Interface mutations in a minibinder against a HicA family toxin

The starting design is a 90-residue minibinder that lays two helices, joined by a loop, against a bacterial HicA family toxin from a type II toxin-antitoxin system. All structures and outcomes here are computed, and none has been tested experimentally.

Target sequence: MTIKARQFDRLVQKLGLKTRSSDHLLAWFEHEGKVITRTKRSRGSSSDLPMQHSIRQQLKMNEREFQSAVGCTLTKEDYLDILRKKRLL

Starting design: NEIIDLLWEIDLTYQNIQVNQQILRRLQQARQSGNYGYEPGQEQDSGGSEQQQLQRLERQIRLYRRYIRRDFRRLRYFQRRLRRALRRAA

Structure prediction before any mutation:
């Protein structure tokens, strides 16, 4: 599966990830003051992101969950449940 | 903070390399075993003729080799920047 920069950005907004511009756009999920997961995307407006498999694994999602996140059907509460089941919270 | 950002860039770049190396190994194994329909992260084989599948597989192998080479260059770049930043902070 290939994702675009705008799909990444919508995912960031929906899941409430924080971001910071570096050489890449860094993004992370914060819970109770702690960084739980973190990822990055290449900067720019290019359509396809070459690191989609890394982004999925860095966000601790399986392929089905990631497809739901990219399609904006995975809620922030769903993501919290994923992280709880993996004992990352 | 430059040092914190560089540490994150290094760690995430290293993770990208590991992920892509694993995918490349699987692609190469699929080519050697004749499993030309293999697609990374997919439950189902790719469509098309055997020749089309092999051409797609070969393109994927070249693509992931390119990603890995670029990320090694980035890793070395970030590591050099980190060394300089740490010397300035000392």

On the first helix, W8 and L12 rest on the target's strands, while D5, E9 and D11 form salt bridges with target R20, K40 and R38, respectively. Further along, N16, V19 and I23 meet the target helix around H53 and S54. The second helix places Y64 at target H53, Y67 at target P50, and R74, F78 and R81 along the target loop carrying D23 and H24. Each candidate is compared with its parent, the best design so far, and mutations always refer to the binder.

The first candidate combines L12N and Y67M and ranks far worse than the starting design. In the parent, L12 lies against target R38, T39, K40 and Q58, and Y67 covers target P50. The candidate cannot be placed reliably on the target, so its contacts offer no explanation, though a polar asparagine may be a poor substitute for a well-packed leucine.

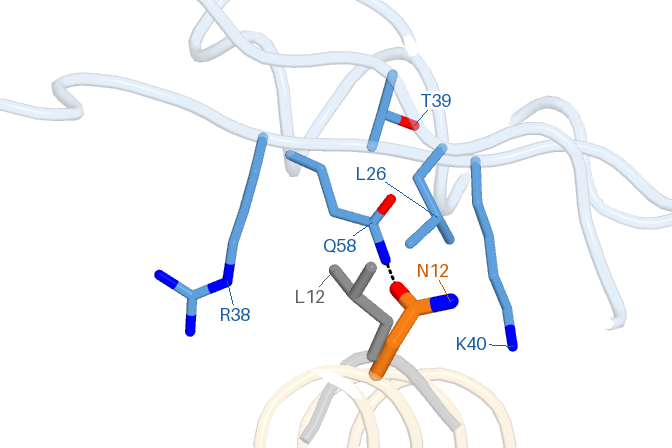
L12N beside target R38, T39, K40 and Q58, with the old side chain gray, the new one orange and target residues blue. The close-ups each come from a single predicted structure, whose polar contacts are dashed; a bond that most other predictions lack is treated as absent in the text.

With V19I and N20F on the first helix, predicted affinity rises. I19 keeps valine's contacts with target S54 and Q57 but leaves H53. Binder N20 had no consistent partner, whereas F20 lies against target M51 and S54. The added nonpolar contact is a plausible cause, although the mutations are not separated here. Both are carried forward.

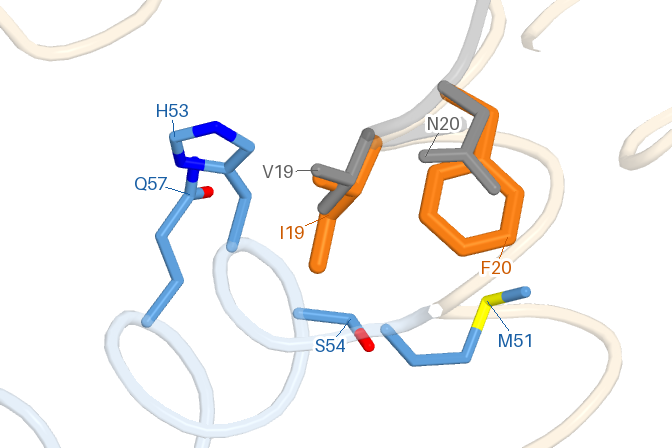
V19I and N20F with target M51, H53, S54 and Q57.

E9H, also on the first helix, is computed to be unfavorable. The glutamate pairs with target K40 and hydrogen bonds to target S22, H24 and the backbone of D23 and H24. Histidine only rests against target D23, H24 and L26. The polar network apparently outweighs any repulsion between E9 and target D23, and the parent stays.

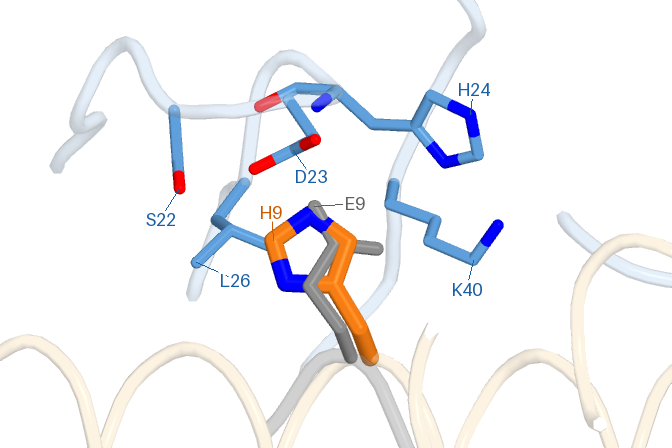
E9H among target S22, D23, H24, L26 and K40.

The combination of E9F, I19T and Q60L comes out far behind in the prediction. F9 occupies the glutamate's site without its hydrogen bonds or salt bridge, and binder T13 also loses its bond to target K40. T19 contacts target H53 and hydrogen bonds to Q57, while L60 on the second helix only grazes target L49. Losing E9 is a likely contributor, given the histidine result, but the other mutations may share the cost.

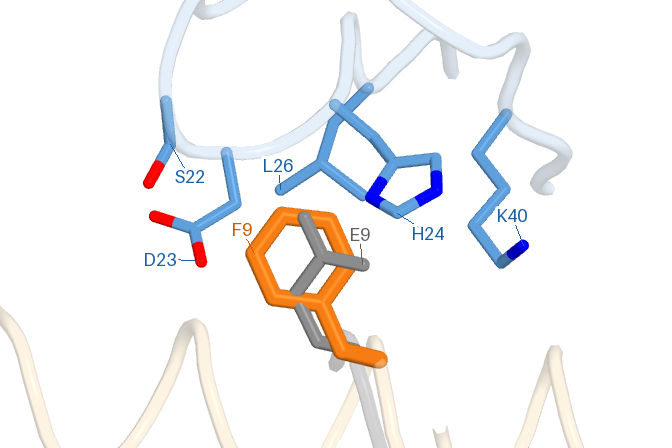
E9F with target S22, D23, H24, L26 and K40.

D5S leaves predicted affinity about the same, and the parent is kept. Serine gives up the salt bridge to target R20 and merely brushes that area, while binder Y64 gains a hydrogen bond to target H53. This charge pair near the start of the helix seems dispensable.

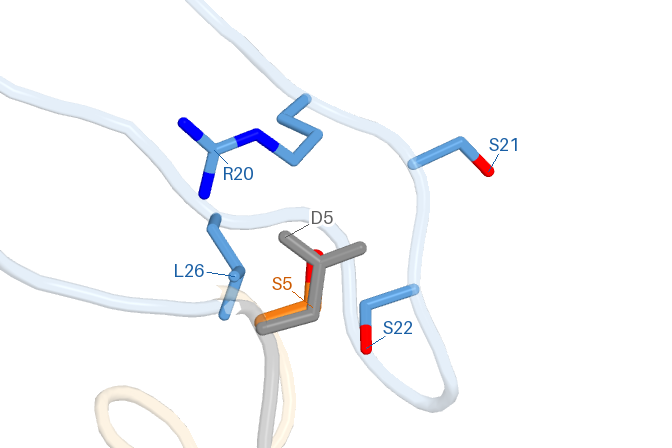
D5S near target R20, S21, S22 and L26.

Pairing D5E with the loop mutation P40Y is computed to be roughly neutral. The longer acid preserves the salt bridge to target R20. Where proline only skimmed target H53, tyrosine leans on it and hydrogen bonds to Q57. These extra contacts bring no evident benefit, and neither mutation is kept.

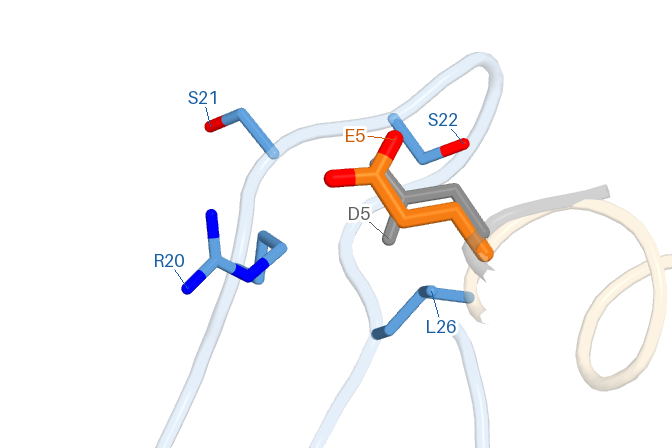
D5E near target R20, S21, S22 and L26.

Together, F20L, Y67N and F78L are predicted to impair binding severely. L20 contacts target P50 in place of M51 and S54, N67 stays on target P50, and L78 hardly reaches the target's D23 and H24 loop, where the ring used to lie. Binder E9 also loses its salt bridge, though R74 gains one with target D23. Removing three aromatic rings may cost too much packing, but their shares are unknown.

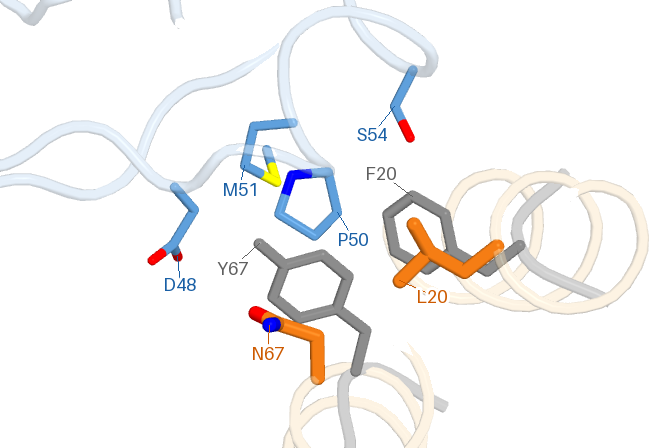
Y67N and F20L with target D48, P50, M51 and S54.

A candidate carrying N16L, F20Y and P40R ranks far worse. L16 still touches target S54 but cannot make asparagine's hydrogen bonds to S54 and Q58. Y20 sits on target P50 instead of M51 and S54, and R40 finds no lasting partner. Either the lost hydrogen bonds or the displaced ring could account for the drop.

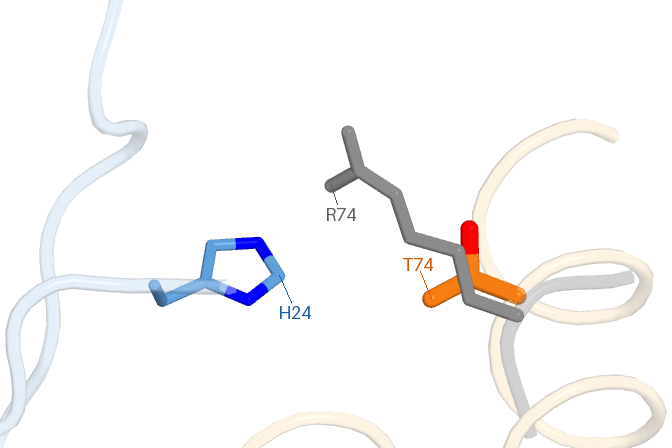
N16L and F20Y with target K40, P50, M51, S54 and Q58.

R74T, on the second helix, ranks level with the parent and is not adopted. Arginine lies against target H24 and hydrogen bonds to it, whereas threonine makes no regular contact. That interaction appears to contribute little.

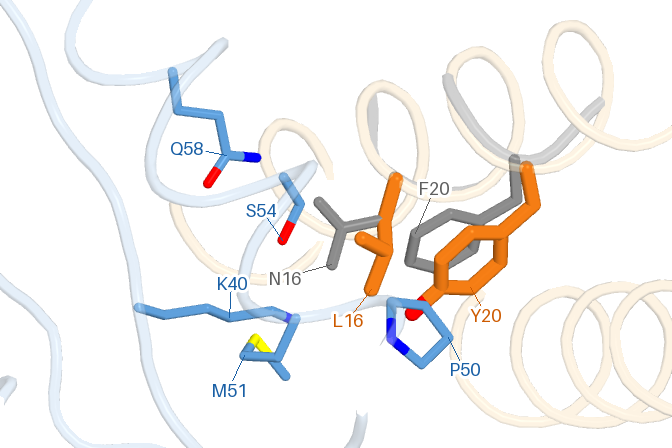
R74T beside target H24.

With I19V, Y67R and F78L, predicted affinity falls sharply. In the parent, these positions meet the target at S54 and Q57, at P50, and at D23 and H24, respectively. No dependable bound arrangement emerges for the candidate, so the loss cannot be traced to a particular contact.

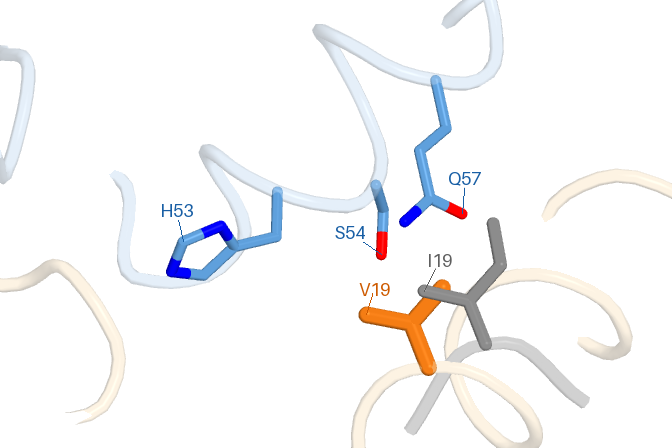
I19V with target H53, S54 and Q57.

Y64F, on the second helix, is predicted to improve binding. The parent's tyrosine makes only glancing contact with target H53, while phenylalanine settles against both P50 and H53. Only the hydroxyl has been removed, which suggests that this site suits a plain nonpolar ring, perhaps because there is no polar group to strip of water. This candidate becomes the parent.

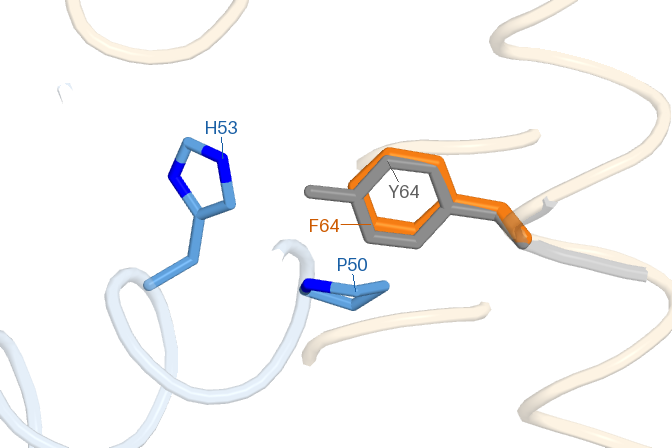
Y64F beside target P50 and H53.

The set of I4E, Q60I and Y67A comes out ahead in the prediction. E4 loses isoleucine's faint contact with target R20, and I60 reaches target L49, where glutamine had no stable contact. A67 still touches target P50 but gives up tyrosine's packing and hydrogen bond with D48. Elsewhere, binder E43 gains a salt bridge to target R64, while binder L63 leaves target P50. Matching isoleucine to a leucine may help, but no mutation can be credited alone. All three pass into the new parent.

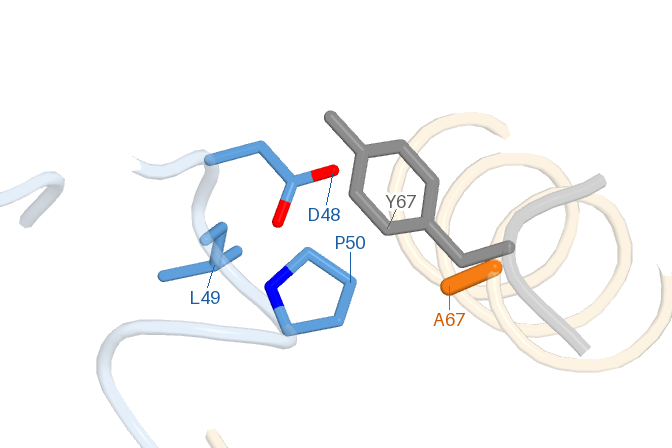
Y67A with target D48, L49 and P50.

W8T with E39L makes little difference to predicted affinity, and the parent stands. T8 keeps tryptophan's contacts with target L26 and R38 and loses W28, but adds a hydrogen bond to R38 that may compensate. Binder loop position 39 engages the target neither before nor after, and the E43 salt bridge disappears.

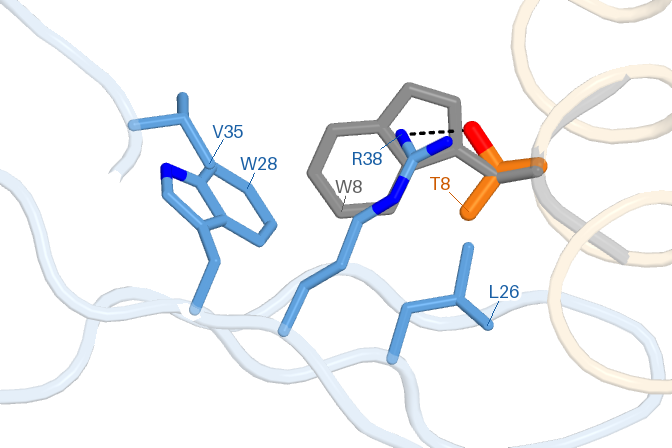
W8T with target L26, W28, V35 and R38.

E9A and Q15A, both on the first helix, are computed to be strongly unfavorable. Neither alanine holds on to the target, so the E9 network and Q15's hydrogen bond to target Q58 are gone. The binder shifts, and its R74 and F78 lose packing against target H24 and D23, respectively. This fits an anchoring role for E9, although Q15 may matter too.

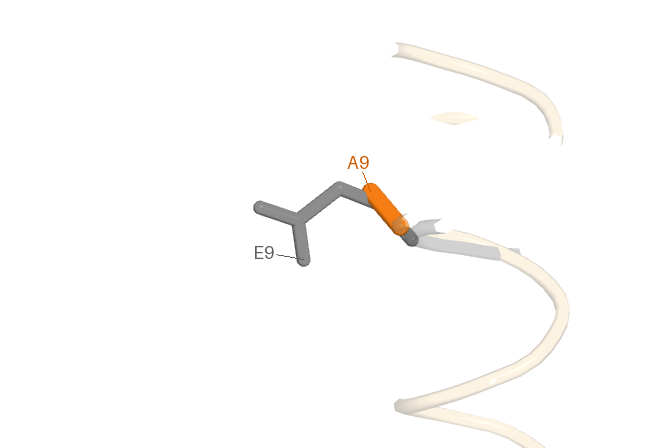
E9A, with the old binder overlaid on the new pose and no target residue near enough to draw.

The candidate with I19V and F20L ranks far worse. V19 keeps target Q57 but loses S54, and L20 keeps target P50 but loses M51 and S54. Binder N16 also stops hydrogen bonding to target S54. Both replacements are still hydrophobic, so size and shape probably matter against this helix.

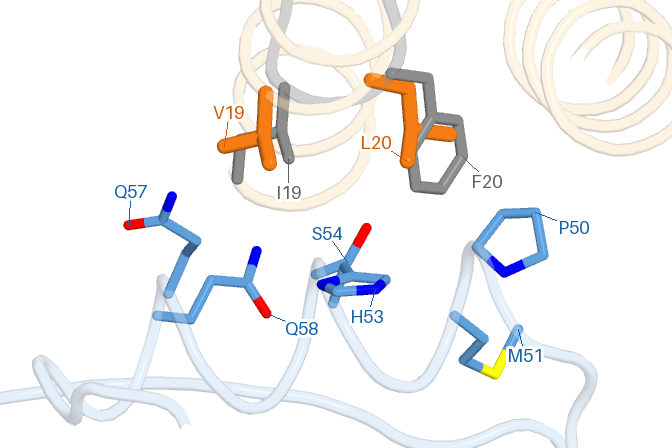
F20L and I19V with target P50, M51, S54 and Q57.

Q42H and E43D, in the binder's loop, come out about even in the prediction and are not retained. Histidine makes fuller contact with target E63 than glutamine did, while the shorter aspartate loses the salt bridge to target R64. The effects may be small or may cancel.

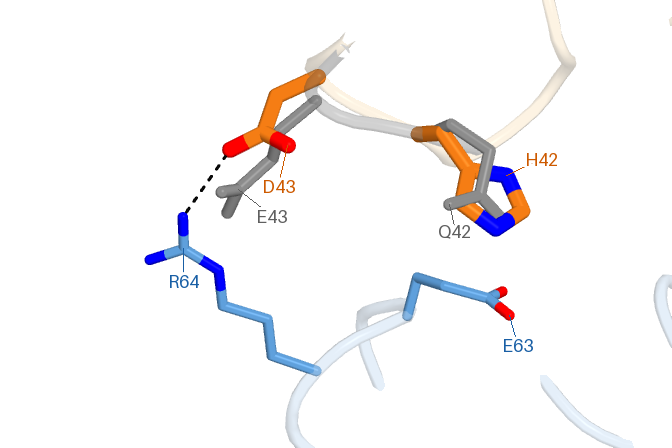
E43D and Q42H beside target E63 and R64.

W8T with S46E ranks about the same as the parent, which stays. Threonine again trades contact with target W28 for a hydrogen bond to R38, and binder loop position 46 remains without a partner. Binder D5 leaves target S22 and the E43 salt bridge is lost, with no apparent net cost.

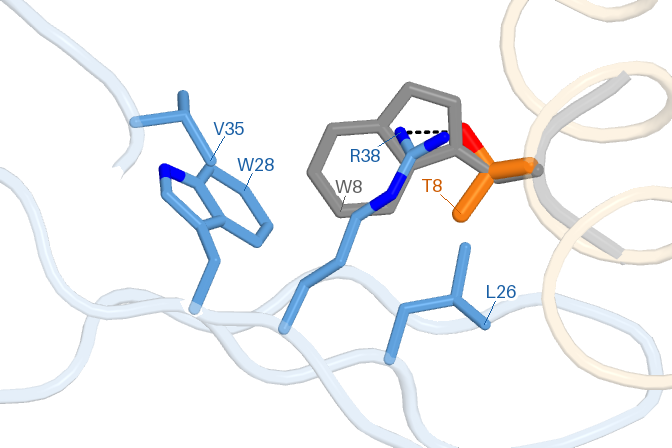
W8T among target L26, W28, V35 and R38.

The best design overall carries I4E, V19I, N20F, Q60I, Y64F and Y67A. It ranks far better than the starting design, and its interface is predicted with confidence.

Final design: NEIEDLLWEIDLTYQNIQIFQQILRRLQQARQSGNYGYEPGQEQDSGGSEQQQLQRLERIIRLFRRAIRRDFRRLRYFQRRLRRALRRAA

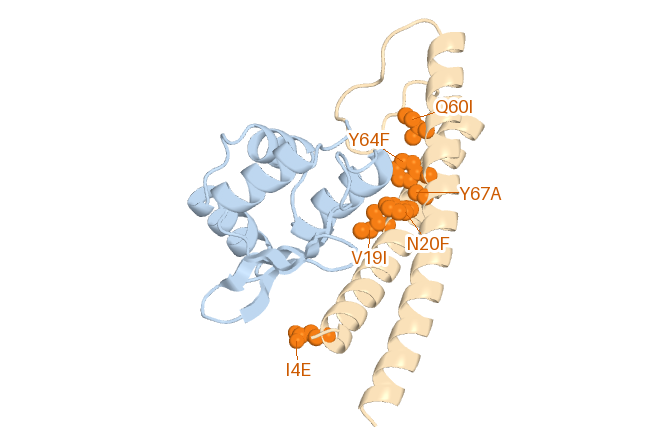
The final complex, with the target pale blue, the binder pale orange and side chains that differ from the start as orange spheres.

The predictions favor a binder that combines a polar anchor with close nonpolar packing. The anchor is glutamate at position 9, bridging target K40 and the loop from S22 to H24. The packing covers the target helix from L49 to Q57, with phenylalanine at binder positions 20 and 64 and isoleucine at 19 and 60, though only F64 is tested alone. Binder L12, Q15, N16 and F78 are sensible to keep, since every candidate replacing one ranks far worse, always alongside other mutations.

There is more freedom at binder positions 5, 8 and 74 and in the connecting loop, and alanine is accommodated at 67. The predictions argue against replacing E9 with a ring or a small neutral residue, against shrinking positions 19 and 20 together and, less certainly, against making position 12 polar or position 16 nonpolar.